# A nanobody against a four-helix bundle copper-binding protein

How does a binder grip a surface of acids and bases that water already solvates well? It has to pay for the water it displaces, with well-placed polar partners and snug packing. That was the problem posed by this site on a four-helix bundle copper-binding protein from Pseudomonadota. Every structure and binding outcome here was computed, and none came from an assay.

The target: MLSHQPHMQDRVLTQCILDCLDCRQTCLETVLYCLNTGGKHAESAQLRLLYDCIDICQTSADFMLFGSEMHAQICTSSAAICERCAQGCDEFADDPRMQACAEMCRRCAASCRHMGMKQAA

The starting nanobody: QVQLVESGGGLVQAEGSLRLSCLVSGDINIDASMGWYRQAPGKQREFVARIDDEGDILYADSVRGRFTISKDNSKKTLYLQMGSLQPEDTAVYYCRLLDDKIYWGQGTQVTVSS

Computed backbone of the complex, before any changes:
């Protein structure tokens, strides 16, 4: 656990963990929002994108918190999955809640991409 | 009343360059997340680039390395410098500001000929 010994490298890793957890939370809240909104928001394709993002973000955070040597490979997958989720949310161009979700997903994707590149195996 | 007005579009040959501008008018804080989106005929509007409220910049994979987003707070203007343009970049380009509400400009046409 890196929570009590912050170095510059630890801060970058900690920020990626926080971005993943924030993205997971945002996507969970967005699932509820979409279900309450109904219609196109609640179609299985849209919900699947959110659920995929929720799952991979939790996994990436766990790998990084455990100090797994394999976290870079997981983060590379997380970046792609989060970007795909952001693209799905973008289809709701006039919905600020969906646009905010897309923004969080892209922030998380960028953090994960950075971690995947730094630790490339 | 908040308005976003894009300018700078036009016709350009492949490998050419254009610079888009988005002037924000009205009582709004442009430190909010601002970005560029584009819509080609028959396609959905897609993300191009954005500067978020913390100043972090992201690009779509398709434009990374060719486009540069920037913002001049004193002029309340967002820019998109587009280089190495290809016919696939042909679209209407929209400026977006996201705060508690979402604001879109009316768009500017970019056409890249082969």

Residues are numbered sequentially along each chain, without an antibody scheme. Substitutions were always in the binder, and each variant was built on the current lead, the best design so far.

## CDR3 and its neighbours

We began with R96E. The binder's Arg96 hydrogen-bonded to target Gln99 and formed a salt bridge with target Glu103. The predicted verdict was severely detrimental. No reliable pose emerged, probably because an acid now faced an acid.

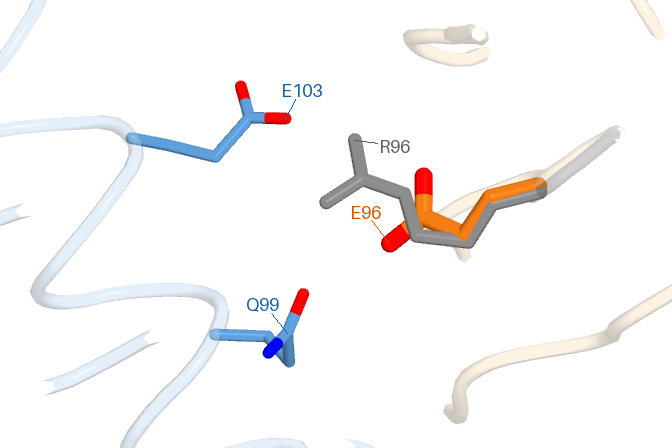
R96E beside Gln99 and Glu103, with the old side chain gray, the new one orange and target residues blue. These views use one predicted model apiece and draw its polar contacts as dashes; the description keeps to bonds found in a majority of the models.

Next came L98S, at a leucine resting on target Pro96, Gln99 and Glu103. Binding was expected to fall far below the current lead's. The model could not place this variant, and small, polar serine plausibly left that surface uncovered.

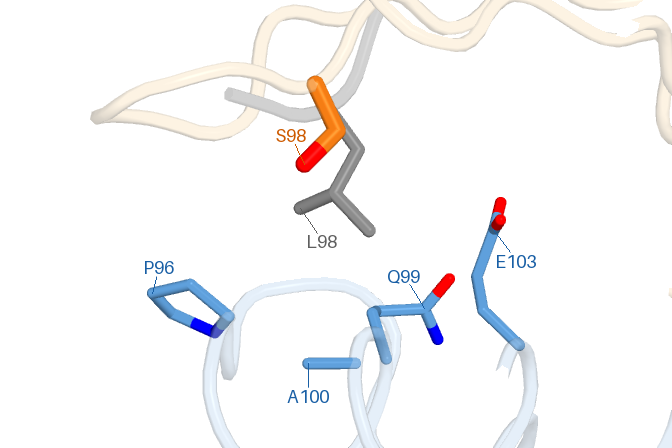
L98S near target Pro96, Gln99, Ala100 and Glu103.

D53S, L98M and I102R came together. The binder's Asp53 grazed target Arg107, Leu98 sat as before, and Ile102 lay against target Asp94, Pro96 and Gln99. The predicted hold loosened greatly. Without a dependable pose, no single substitution could be blamed.

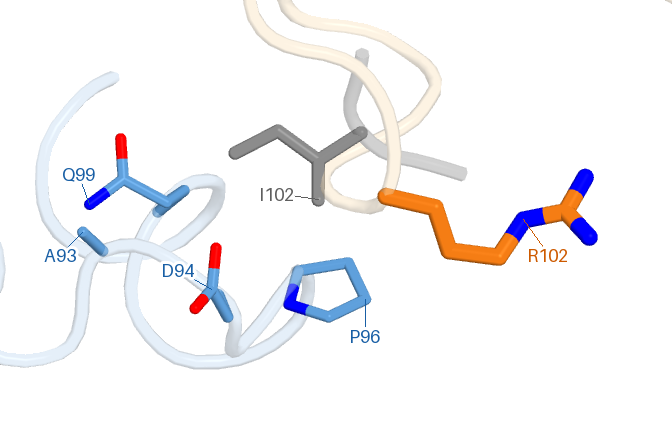
I102R near target Asp94, Pro96 and Gln99.

L58G, D100I and I102T replaced Ile102 again, along with a leucine lying on target Arg106 and Ala110 and an aspartate brushing target Pro96. What we got was a steep predicted decline. The docking was uncertain, though shrinking two packing residues at once may have been costly.

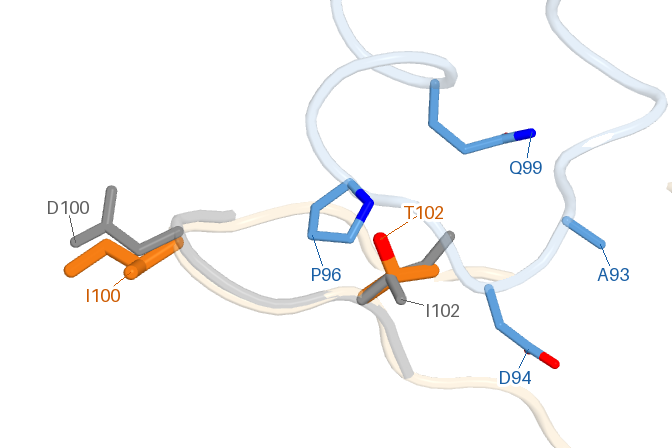
I102T and D100I near target Asp94, Pro96 and Gln99.

E54A, D100G and I102P altered the same two CDR3 positions, plus a glutamate at the fringe of target Arg107. This binder was predicted to underperform the current lead badly. It found no convincing pose. Glycine and proline both change a loop's backbone preferences, but their effects could not be separated.

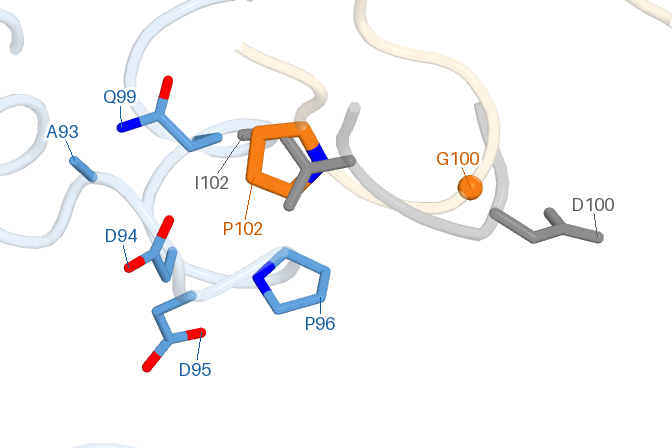
I102P and D100G near target Asp94, Pro96 and Gln99.

S33T, R96G and L98I changed three residues touching target Glu103, including CDR1's Ser33, which hydrogen-bonded to it. The computed outcome was a large decline. No pose was trustworthy; losing the arginine's salt bridge was one possible cause.

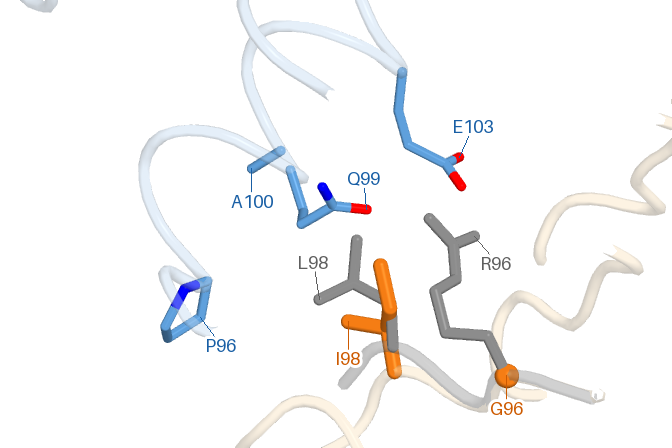
L98I and R96G near target Pro96, Gln99 and Glu103.

## CDR2 and the charged helix face

R50K exchanged the binder's other salt-bridging partner for target Glu103. The prediction was strongly unfavorable, with no settled pose. Since lysine keeps the charge, arginine's reach and broad hydrogen-bonding head probably mattered.

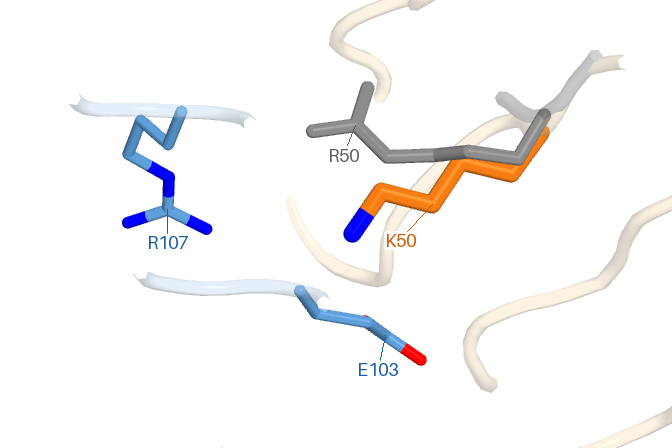
R50K near target Glu103 and Arg107.

R50H, E54W and R96F replaced both arginines bridging to target Glu103, and the glutamate near target Arg107. Binding was expected to decrease sharply. The complex was poorly defined, plausibly because Glu103 had lost both positive partners.

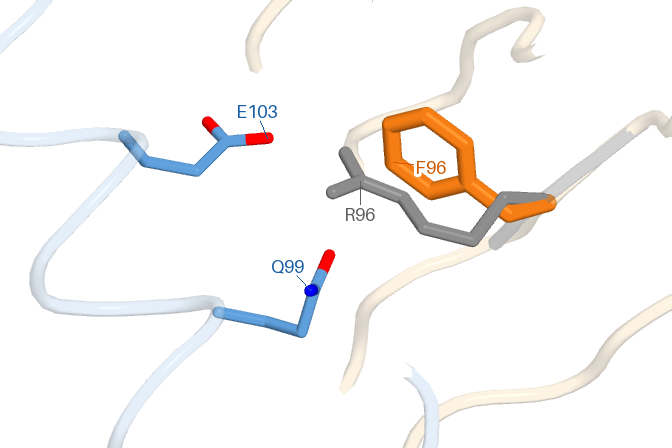
R96F near target Gln99 and Glu103.

R50H and E54W were then combined with D52Y, at an aspartate that only skimmed target Glu103 and Arg107. The modelled grip weakened greatly, and no credible pose formed. Losing the binder's Arg50 might have sufficed, though two bulky aromatics could also have crowded the site.

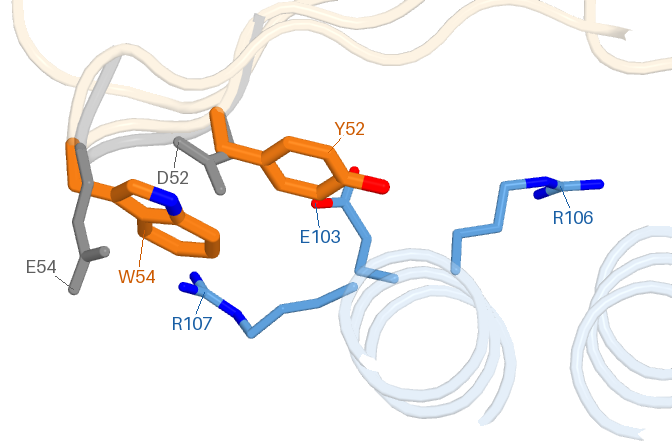
D52Y and E54W near target Glu103, Arg106 and Arg107.

L58N, D100E and I102P paired a change in CDR2, over target Arg106 and Ala110, with two in CDR3, near target Pro96. They brought a heavy predicted loss of binding. There was no reliable structure to show which was responsible.

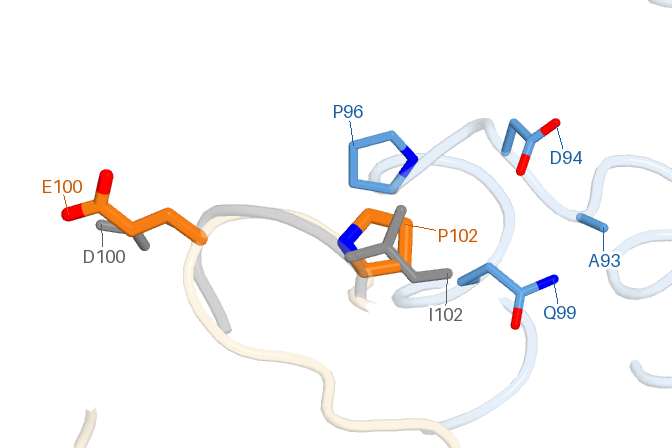
I102P and D100E near target Asp94, Pro96 and Gln99.

D52H replaced only the aspartate at the edge of target Glu103 and Arg107. This variant was predicted to outbind the current lead, and took its place. The histidine made no lasting contact itself. However, the binder's Arg50 gained packing on target Glu103, Leu58 on target Arg107 and Asp61 on target Arg113, while Trp104 lost its packing on target Ala93. Removing a negative charge beside Glu103 may have let CDR2 settle closer.

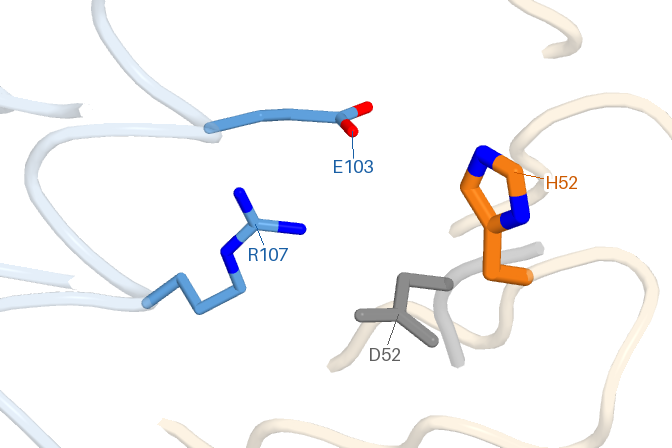
D52H near target Glu103 and Arg107.

## The polar contacts around target Glu103

With His52 carried forward, S33R replaced the serine hydrogen-bonded to target Glu103. The computed result was a large decline, and the binder could not be placed with confidence. The charge looked complementary, but arginine was probably too big for the position.

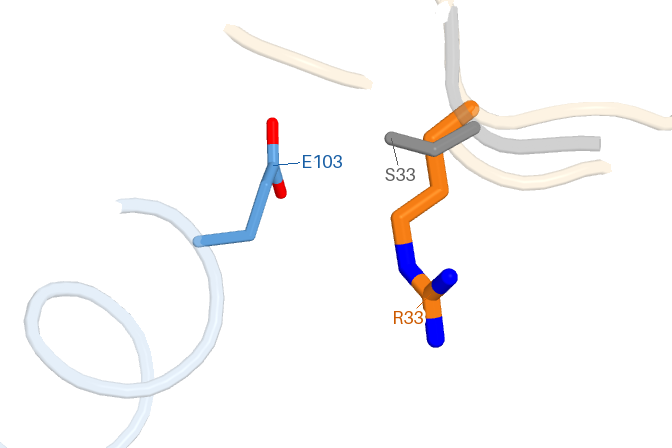
S33R near target Glu103.

R96K changed the arginine that engaged target Gln99 and Glu103. The predicted effect was detrimental. Lysine kept both interactions and packed against Gln99, and the binder's Tyr37 reached target Asp90. But the binder's Arg50 lost its salt bridge to Glu103, and Asp61 its packing on target Arg113. Preserving local contacts had apparently not preserved the wider network.

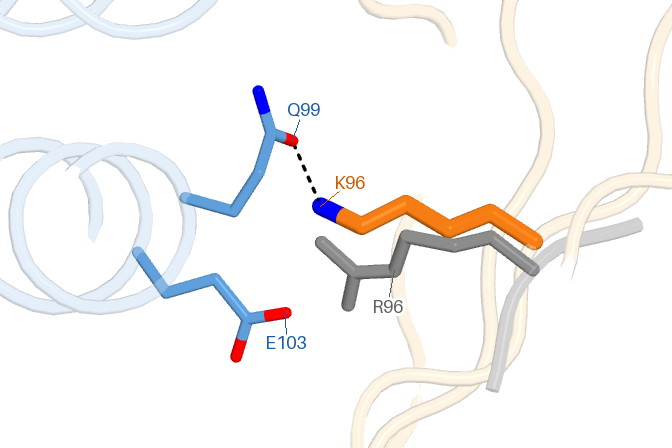
R96K near target Gln99 and Glu103.

## CDR3 over target Pro96

L98Y replaced a leucine that now covered target Pro96, Gln99 and Ala100. Binding was expected to drop far below the current lead's. No clear pose remained, perhaps because the ring was too large for this spot.

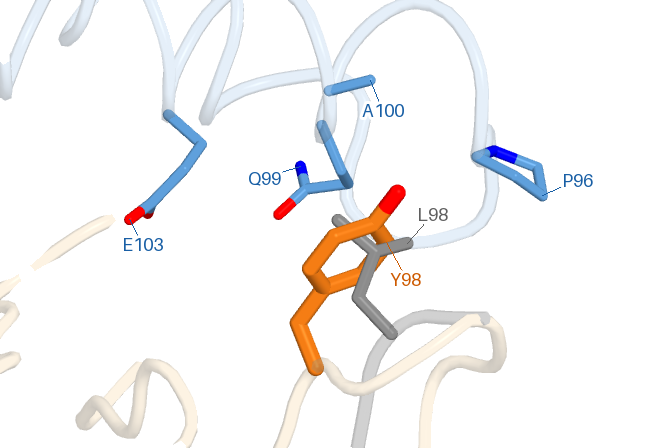
L98Y near target Pro96, Gln99 and Ala100.

I102M altered the isoleucine lying along target Asp94, Asp95, Pro96 and Gln99. The predicted hold slackened drastically, and the placement became uncertain. Methionine is also hydrophobic, so its flexibility may have mattered, although the contacts did not settle this.

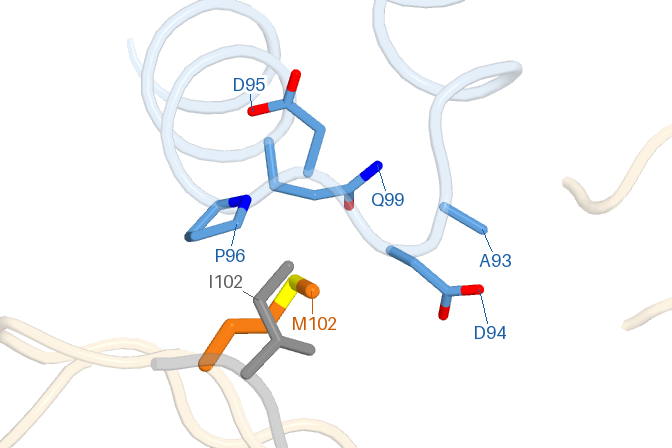
I102M near target Asp94, Asp95, Pro96 and Gln99.

L98N returned to the leucine over target Pro96, Gln99 and Ala100. It gave a steep computed decline and no dependable pose. Asparagine is close to leucine in size but polar, so the three single substitutions here suggested a need for both nonpolar character and the right shape.

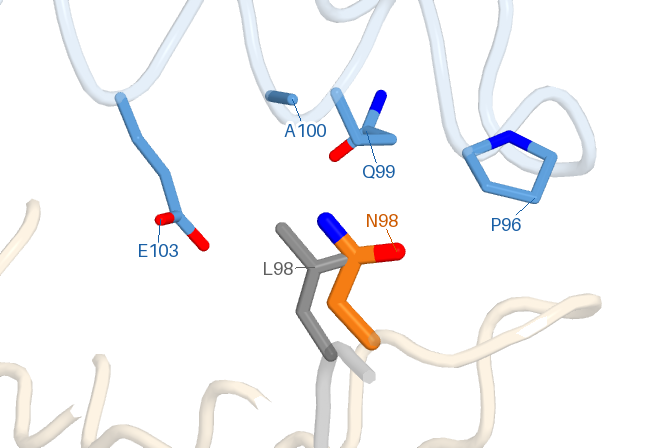
L98N near target Pro96, Gln99 and Ala100.

## CDR2 over target Arg106 and Arg107

L58F replaced the leucine now resting against target Arg106 and Arg107. The variant was predicted to fall well short of the current lead. It had no convincing pose; the ring may not have fitted with the surrounding residues as they were.

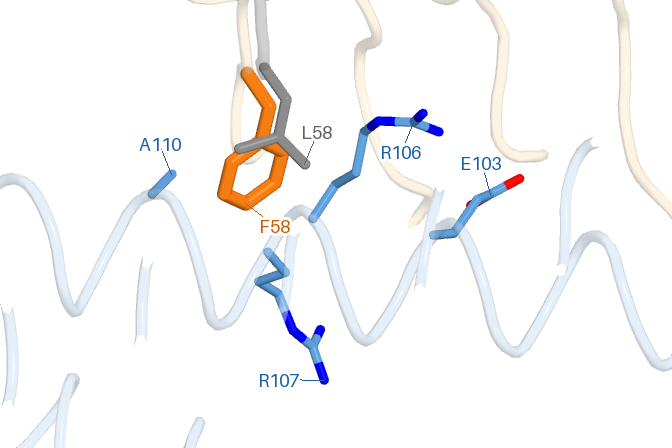
L58F near target Glu103, Arg106 and Arg107.

H52N, L58F and I102P came as a set. The histidine had no stable contact, the leucine lay on target Arg106 and Arg107, and the isoleucine on target Asp94 through Pro96 and Gln99. The predicted outcome was an improvement, and this became the current lead.

The pose shifted. The binder's Asn52 hydrogen-bonded to and packed on target Glu103, Phe58 spread across target Glu103, Arg106 and Arg107, and Pro102 touched only target Asp94. The binder's Ser33 moved its hydrogen bond from target Glu103 to Gln99, while Tyr37 gained packing on target Ala93 and Phe47 on target Asp90. Its Asp61 lost hold of target Arg113.

Phe58 alone, and Pro102 in other company, had been predicted to weaken binding. The gain therefore seemed to depend on the combination, perhaps because the new pose made room for the ring.

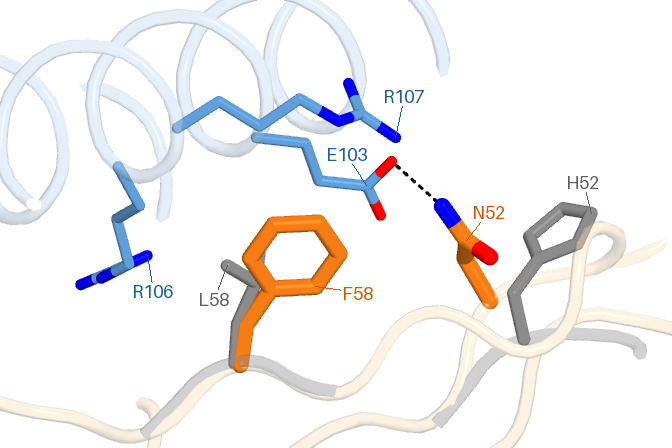
L58F and H52N near target Glu103, Arg106 and Arg107.

## The whole interface

That last variant was the best overall, differing from the start by D52N, L58F and I102P. It was predicted to bind far better than the starting nanobody, although its interface was modelled with only moderate confidence.

Its sequence: QVQLVESGGGLVQAEGSLRLSCLVSGDINIDASMGWYRQAPGKQREFVARINDEGDIFYADSVRGRFTISKDNSKKTLYLQMGSLQPEDTAVYYCRLLDDKPYWGQGTQVTVSS

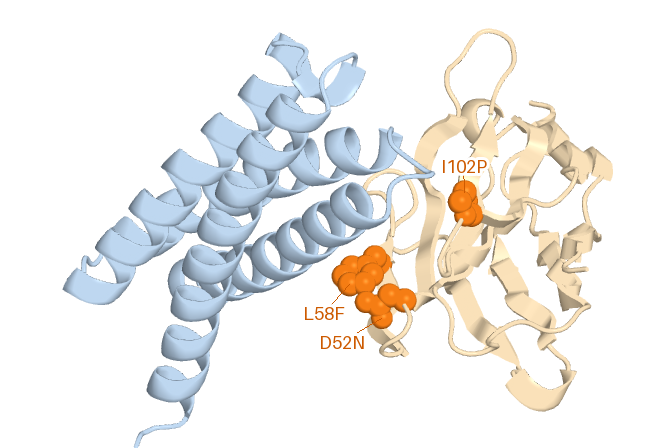
The final complex, with the target pale blue, the binder pale orange and side chains that differ from the start as orange spheres.

So what did this target want? The predictions favored surrounding target Glu103 with hydrogen-bond donors: arginine at binder position 50, which finally bridged to target Asp90 as well, and a neutral amide at 52. They favored arginine at binder position 96, ending up against target Gln99 and the backbone of Ala93, and a small serine at 33.

For packing, they favored the binder's Leu98 on target Pro96, with Phe58 over target Arg106 and Arg107 and Pro102 on target Asp94, those two only as a set with Asn52. In the final model, the binder's Glu54 and Asp56 paired with target Arg107, and its framework residues Tyr37, Phe47 and Trp104 added packing, though none was tested alone.

The predictions argued against acids facing Glu103, lysine in place of either key arginine, a bulky residue at binder position 33, and polar or oversized residues at 98. They also cautioned against judging a substitution apart from its neighbours.